Biochemist: The target is a lipase domain-containing protein from Rhabditida.

Target sequence: MIIAVRQYTGTRVDVIAYGMGSPLARKAILGGDCVDTREILGPPLTELIDTYLSVAGANYGMISCFIPIPVGACNRRTGLHCRSTFLQDINGQTRYEGTFVFSIFSDSDEKIGYRGCGTLLSPIRGETGFVKKEFLSHDLTIHKTYEMQRNFIQKQRPF

Starting minibinder: RIIFINDDDPDIPLEEVLAELRRAMAPDGRPYREVIGDKLILVTRDDDGNVYVNIRPRRRRRH

Modelled complex:
């Protein structure tokens, strides 16, 4: 299956990806081969992305997926187990998500978690910058930081 | 424009969803709703041209 991507009208776009949407968006930007079907997605979309922002993203796995028999959304092929083929694919390269790459995350996110498999789960390796919040739940990390999200997109800084 | 991506279900077939997400990044895309396997993809746009991509489980079975 060949994936066609239309040329943007000369204006780059910004991406804000939430939670489990961030690993998916990162793969969409990375392109290459599908890890499950080996279909070719196409070339990287990196040049089309100005600012990439992950908020409470499951970029290196999801804590609830670190179980002995990971199935479903946690499966080891396309799921969010930290050693899944999918996560190994998107984390095999760095700094492809856009011109500026940022993350907002919390040390208390109960859905994604904070640390697992020897790494922090949300900040993106090679990113331009990040903000770590303390004590915020997954949903509060997203809903209490809208102004910070806007600042990252508009000014490439949190404030 | 800003592309907002939210995914409540990152299960298989993940790669088919990726094809639709890459299409949704096109600046002239239309609002649409599509079912791929057990996922629903909804792409909407606002008057400012921002794109909202919502990916979630297909609600086919209560029974």
């Amino acid at each position: 299956m060949i994936i066609a991507v239309r040329q943007y009208t000369g204006t780059r776009v910004d991406v804000i990806a939430y939670g489990m949407g961030s690993p998916l968006a990162r793969k969409a930007i990375l392109g290459g081969d599908c890890v499950d079907t080996r279909e070719i997605l196409g070339p990287p979309l990196t040049e089309l992305i100005d600012t990439y922002l992950s908020v409470a993203g499951a970029n290196y796995g999801m804590i609830s997926c670190f179980i002995p028999i990971p199935v479903g959304a946690c499966n080891r092929r396309t799921g969010l187990h930290c050693r899944s083929t999918f996560l190994q694919d998107i984390n095999g390269q760095t700094r492809y998500e856009g011109t500026f790459v940022f993350s907002i995350f919390s040390d208390s996110d109960e859905k994604i978690g904070y640390r697992g498999c020897g790494t922090l789960l949300s900040p993106i390796r090679g990113e331009t910058g990040f903000v770590k919040k303390e004590f915020l739940s997954h949903d509060l990390t997203i809903h209490k930081t809208y102004e910070m999200q806007r600042n990252f997109i508009q000014k490439q800084r949190p404030f | 424009r800003i592309i907002f991506i939210n995914d409540d279900d990152p299960d298989i077939p993940l790669e088919e969803v990726l094809a639709e997400l890459r299409r949704a990044m096109a600046p002239d895309g239309r609002p649409y709703r599509e079912v791929i396997g057990d996922k629903l993809i909804l792409v909407t746009r606002d008057d400012d041209g921002n794109v909202y991509v919502n990916i979630r489980p297909r609600r086919r079975r209560r029974h």

Structural biologist: All structures and effects here come from computation, not from experiment.

Biochemist: The first trial is L to Q at position 21, where the binder's helix rests against target L24 and A28. Would this variant be predicted to bind less well than the starting design?

Structural biologist: Yes, less well. No reliable bound arrangement emerges, probably because a polar amide suits this greasy patch poorly. Leucine stays.

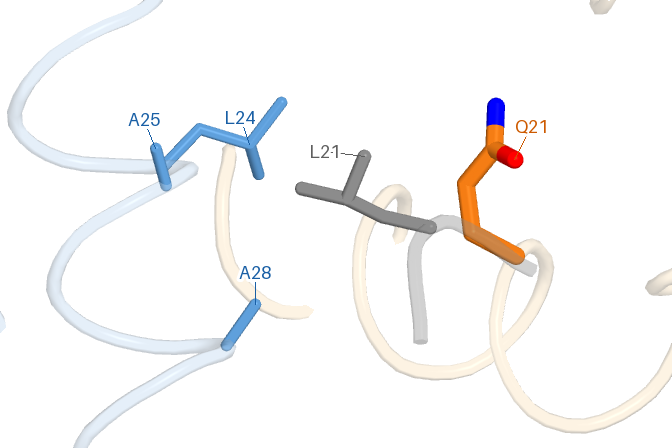
L to Q at position 21 beside target L24, A25 and A28, with the old side chain gray, the new one orange and target residues blue. Dashes in these pictures mark polar contacts in a single prediction; the text goes by what most predictions agree on, which may be fewer bonds.

Biochemist: Binder I3, in the first strand, touches target V13 and forms backbone hydrogen bonds with D14 and I16. In what direction, if any, would I to V at position 3 move predicted binding?

Structural biologist: It stays put, so isoleucine remains. Valine keeps those contacts, and backbone pairing presumably has no need of the extra carbon.

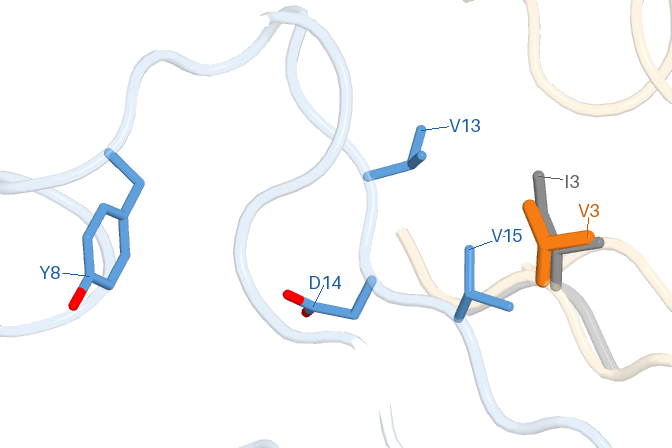
I to V at position 3, with target V13, D14 and V15.

Biochemist: Binder I5 pairs with the backbone of target I16 and Y18 and lies against A17, G21 and A25. Does I to L at position 5 improve predicted binding, or is it a liability?

Structural biologist: Neither; it's neutral and isn't kept. Leucine holds the same contacts and adds target L24, while the binder's helix loses some packing at target A28 and G42. These changes may cancel.

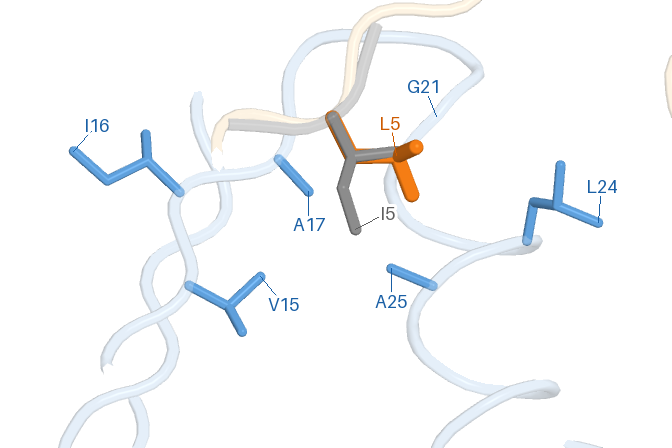
I to L at position 5, with target A17, G21, L24 and A25.

Biochemist: Binder P27, in a loop, only grazes target Q7. Can you tell me whether P to A at position 27 improves or worsens modelled binding?

Structural biologist: It improves it, and the edit carries forward. Alanine has no lasting contact with the target, so the contacts don't explain the gain.

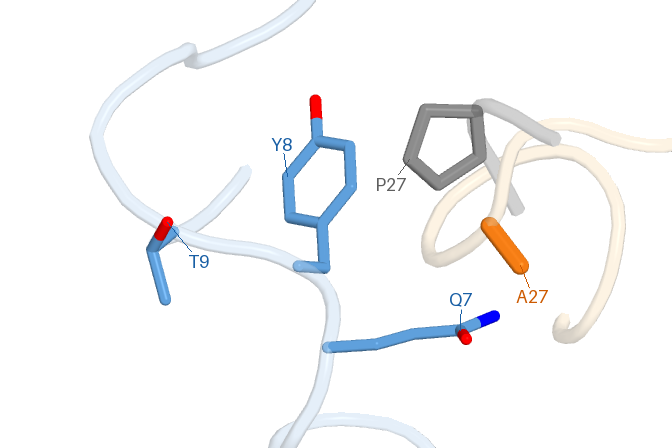
P to A at position 27, with target Q7, Y8 and T9.

Biochemist: This trial combines F to H at position 4, D to G at position 11 and A to L at position 26. The strand's F4 lies against target I16 and Y18, the loop's D11 brushes target G72 and A73, and the helix's A26 just reaches target L48. Is this version predicted to be a better binder than the best design so far?

Structural biologist: Yes, it's the better binder, and all three edits stay. H4 keeps the packing and adds a hydrogen bond to target Y18, G11 skims target A73, and L26 settles against target L45. The new bond and hydrophobic contact may both help, but no edit can be credited alone.

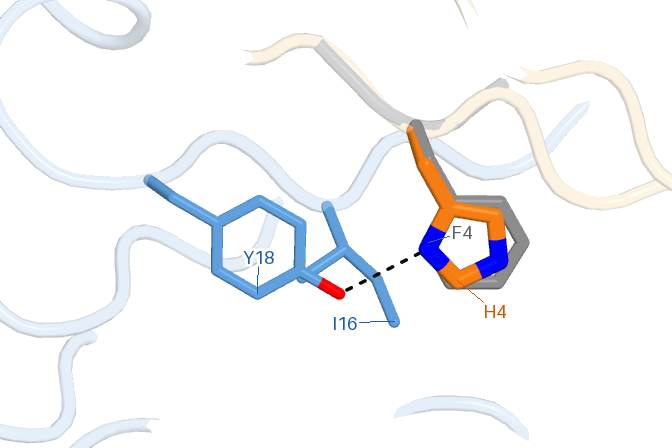
F to H at position 4, with target I16 and Y18.

Biochemist: The binder's loop residue I12 lightly touches target A73 and T78. With I to Q at position 12, would you expect weaker binding than in the best design so far?

Structural biologist: Yes, weaker in the prediction, so it's dropped. Glutamine only brushes target R77 and T78, and binder E15 rearranges, losing target V35. A long, flexible side chain may fit poorly here.

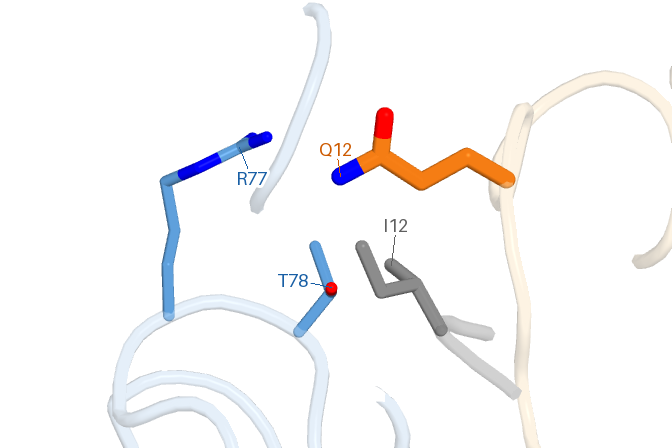
I to Q at position 12 near target R77 and T78, with the old binder overlaid on the new pose.

Biochemist: Next come I to M at position 3, P to E at position 10 and R to Y at position 22. Binder I3 pairs with the target strand, and the loop's P10 touches target M20. The helix's R22 hydrogen-bonds to the backbone of target A28, L41 and P43, and also contacts G42 and L45. Which way, if any, would predicted binding move?

Structural biologist: Sharply downward, so none is kept. No dependable complex emerges. Tyrosine cannot reproduce arginine's spread of hydrogen bonds, which is a plausible cause, but the other edits may contribute.

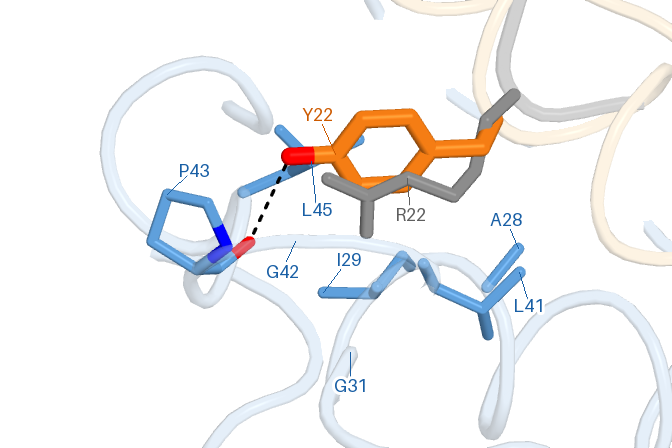
R to Y at position 22, with target A28, L41, P43 and L45.

Biochemist: Back to binder I12 and its faint contact with target A73 and T78. Does I to V at position 12 improve computed binding, or is it a liability?

Structural biologist: It improves it, and valine is adopted. It sits against target G72, suggesting that a shorter branched side chain lets this loop fit more snugly.

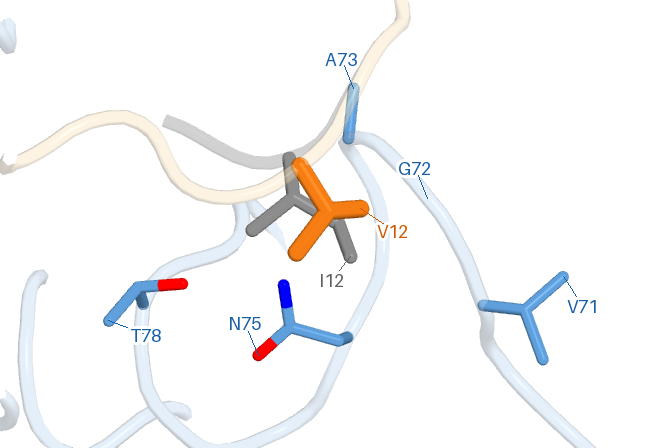
I to V at position 12, with target G72, A73 and T78.

Biochemist: Binder R22 still bonds to the backbone of target A28, L41 and P43. Can you tell me whether R to K at position 22 improves or worsens predicted binding?

Structural biologist: It worsens it, so arginine stays. Lysine keeps the bonds to target L41 and P43 but loses hold of A28 and G42. Positive charge alone seems insufficient, since arginine's broad guanidinium group can bridge more widely spaced carbonyls.

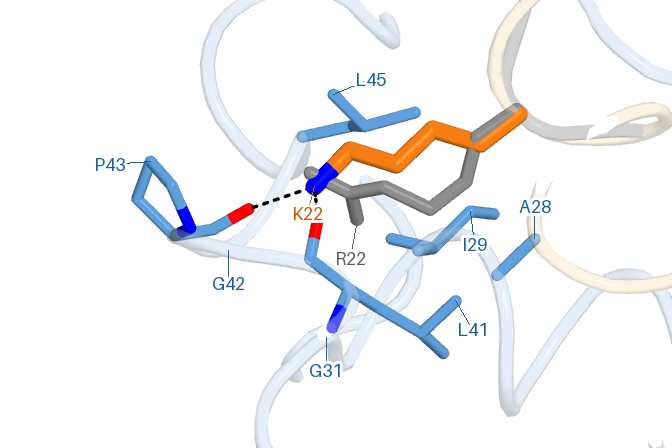
R to K at position 22, with target A28, L41, G42 and P43.

Biochemist: Binder V12 rests on target G72. Does V to T at position 12 give a better predicted binder than the best design so far?

Structural biologist: Yes, and threonine carries forward. It hydrogen-bonds to the backbone of target G72, while binder D7 shifts toward target Y18, G19 and the M20 backbone. The likely advantage is a hydroxyl on a side chain shaped like valine.

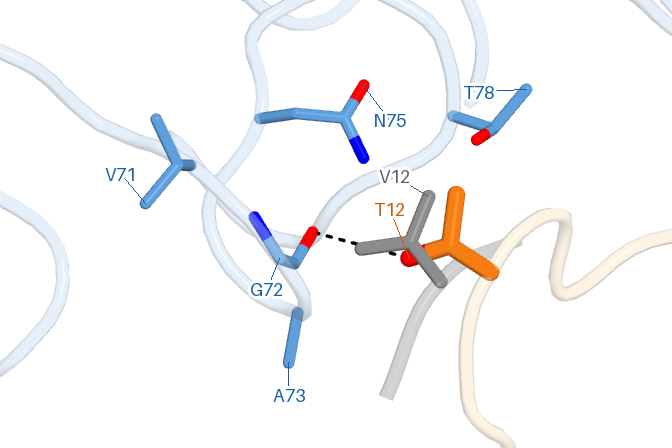
V to T at position 12, with target G72, A73 and N75.

Biochemist: Binder N6, just past the strand, grazes target Y18 and G21. Would the variant with N to D at position 6 be expected to bind less well?

Structural biologist: Yes, less well, and it's set aside. Aspartate makes the same faint contacts, so they offer no explanation. Extra negative charge beside the binder's D7, D8 and D9 might be unfavorable.

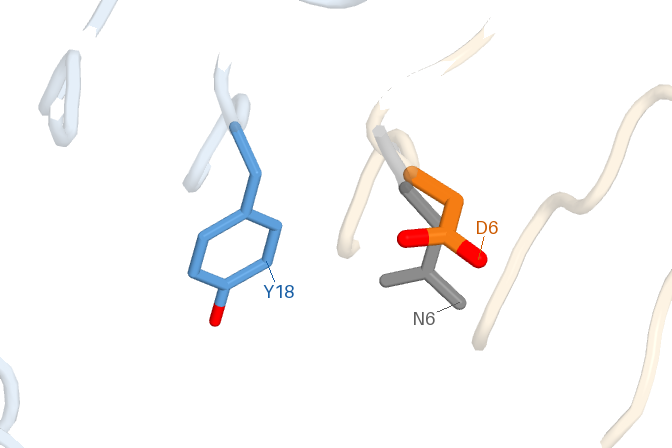
N to D at position 6, with target Y18.

Biochemist: Binder D47 sits in a loop with no persistent target contact. In what direction, if any, would D to E at position 47 move modelled binding?

Structural biologist: In neither direction, so aspartate remains. Glutamate doesn't engage the target either, which probably explains the indifference.

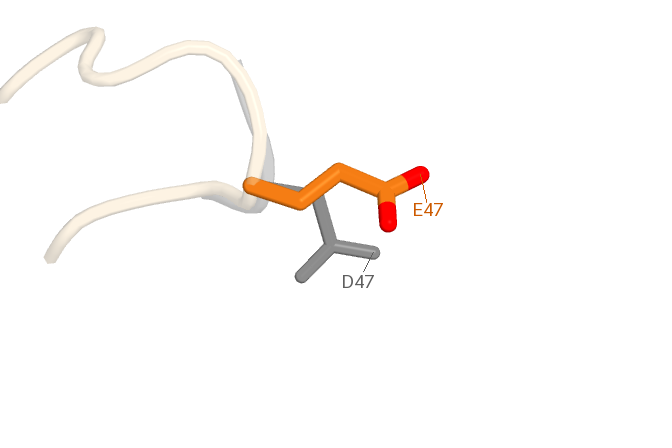
D to E at position 47, with no target residue near enough to draw.

Biochemist: In the binder's helix, E15 contacts target C34, V35, D36 and F86 and hydrogen-bonds to the backbone from V35 to T37, though D36 shares its charge. Is E to V at position 15 a predicted improvement or a liability?

Structural biologist: Neither; it's neutral, and glutamate stays. Valine meets target C34, T37 and E39, with a backbone hydrogen bond to D36, while binder D7 loses its contacts with target Y18, G19 and the M20 backbone. Relief of charge repulsion may offset the lost bonds.

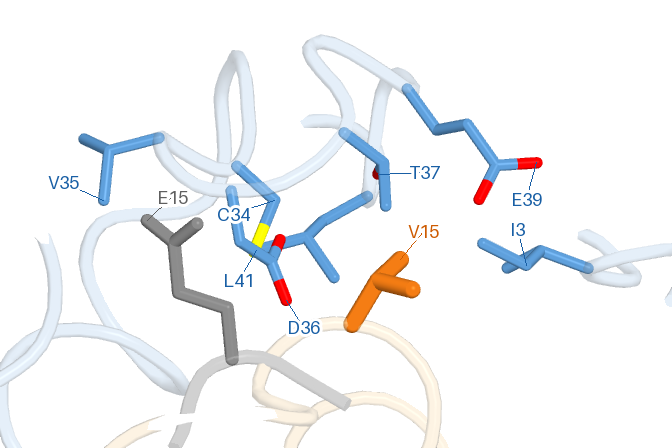
E to V at position 15, with target C34, D36, T37 and E39.

Biochemist: The binder's loop residue D9 leans on target M20. Does D to P at position 9 improve or worsen predicted binding?

Structural biologist: It worsens it greatly and is discarded. Proline touches target M20 and G21, but binder H4 loses its packing with target Y18, and binder D7 its bond to the M20 backbone. The rigid ring may distort the loop, at a cost that a new salt bridge from binder D8 to target K111 can't repay.

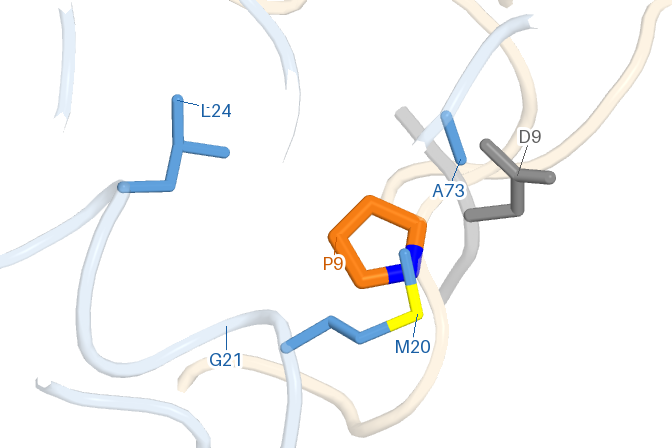
D to P at position 9, with target M20, G21 and L24.

Biochemist: Now take D to A at position 7, D to G at position 9 and E to I at position 15. The loop's D7 lies against target Y18 and G19, forms a salt bridge with K111, and hydrogen-bonds to H138 and the M20 backbone. Binder D9 touches target M20, and binder E15 holds target C34 through T37. Is this version computed to be a better binder?

Structural biologist: No, a poorer one, so nothing changes. A7 touches just target M20, G9 skims target M20 and A73, and I15 meets target C34, E39 and L41. Binder T12 also loses its bond to target G72. Removing D7's polar network could be responsible, but this trial doesn't isolate it.

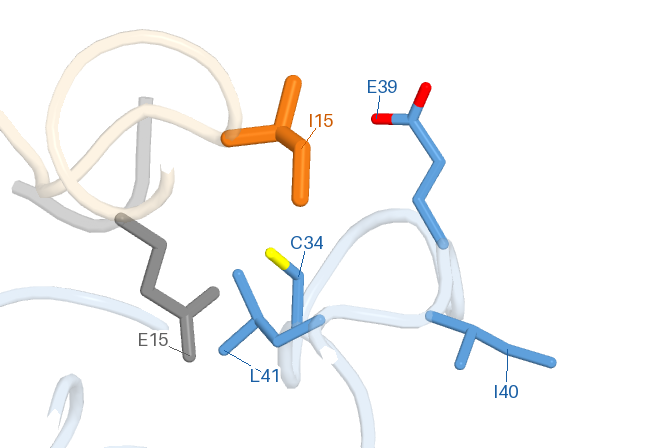
E to I at position 15 near target C34, E39 and L41, with the old binder overlaid on the new pose.

Biochemist: Binder E15 again starts out bonded to the backbone of target V35 through T37. Would E to P at position 15 be predicted to weaken binding?

Structural biologist: Yes, so it isn't kept. Proline touches target C34, T37 and E39 as valine does, but makes no hydrogen bond to D36. Its lack of a backbone NH may be the difference.

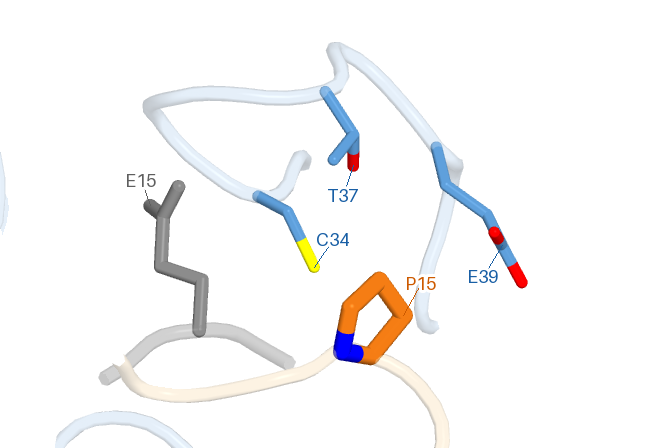
E to P at position 15 near target C34, T37 and E39, with the old binder overlaid on the new pose.

Biochemist: Binder E16, also in the helix, only brushes target T37. Which way, if any, would E to V at position 16 move predicted binding?

Structural biologist: Downward, so glutamate stays. Valine makes no stable target contact. Binder D7 loses contacts, but it also loses them with the neutral valine at position 15, so that explains little. Valine's weaker preference for helices might matter.

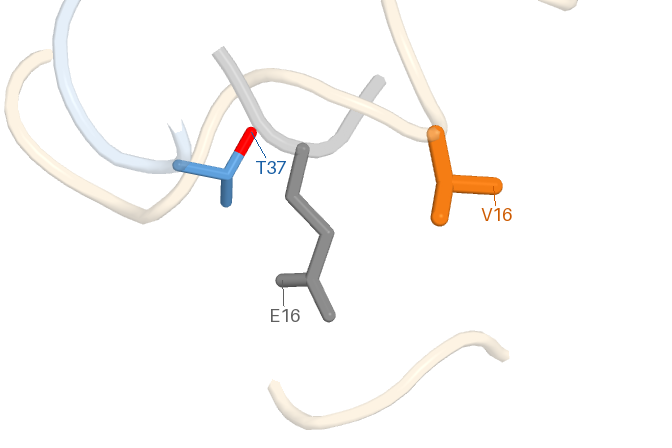
E to V at position 16, with target T37.

Biochemist: Which design is best overall?

Structural biologist: The one carrying F to H at position 4, D to G at position 11, I to T at position 12, A to L at position 26 and P to A at position 27. It is predicted to bind far better than the start.

Final sequence: RIIHINDDDPGTPLEEVLAELRRAMLADGRPYREVIGDKLILVTRDDDGNVYVNIRPRRRRRH

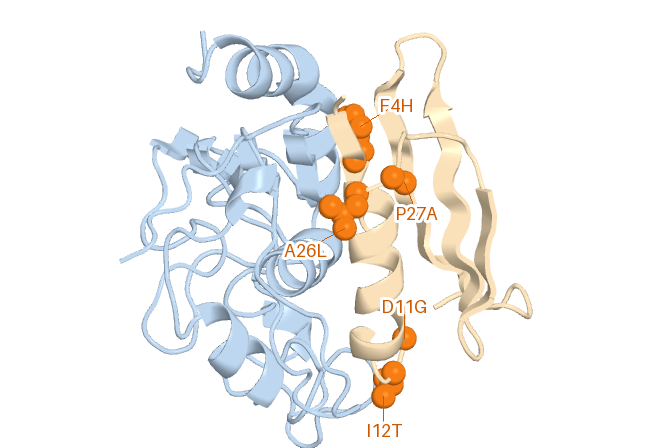
The whole final complex, with the target pale blue, the binder pale orange and side chains that differ from the start as orange spheres.

Biochemist: What does this target want from a binder?

Structural biologist: The predictions favor a strand, binder positions 1 to 5, that pairs with the backbone of target D14, I16 and Y18. It has hydrophobic side chains at 2, 3 and 5, tolerating valine at 3 or leucine at 5. Histidine at 4 adds a hydrogen bond, though its benefit, like that of G11 and L26, appears only in combination.

Along the helix, they favor hydrophobic L14, L18, L21, M25 and L26 covering the target's surface around L24, A28 and L45, with arginine at 22 reaching backbone carbonyls. Position 15 accepts glutamate or valine, and alanine is preferred to proline at 27. In the connecting loop, the favored design has aspartate at 7 facing target K111 and H138, and a short branched residue at 12, preferably threonine, against target G72.

They argue against glutamine at binder positions 12 or 21, lysine at 22, aspartate at 6, valine at 16, and proline at 15 or especially at 9.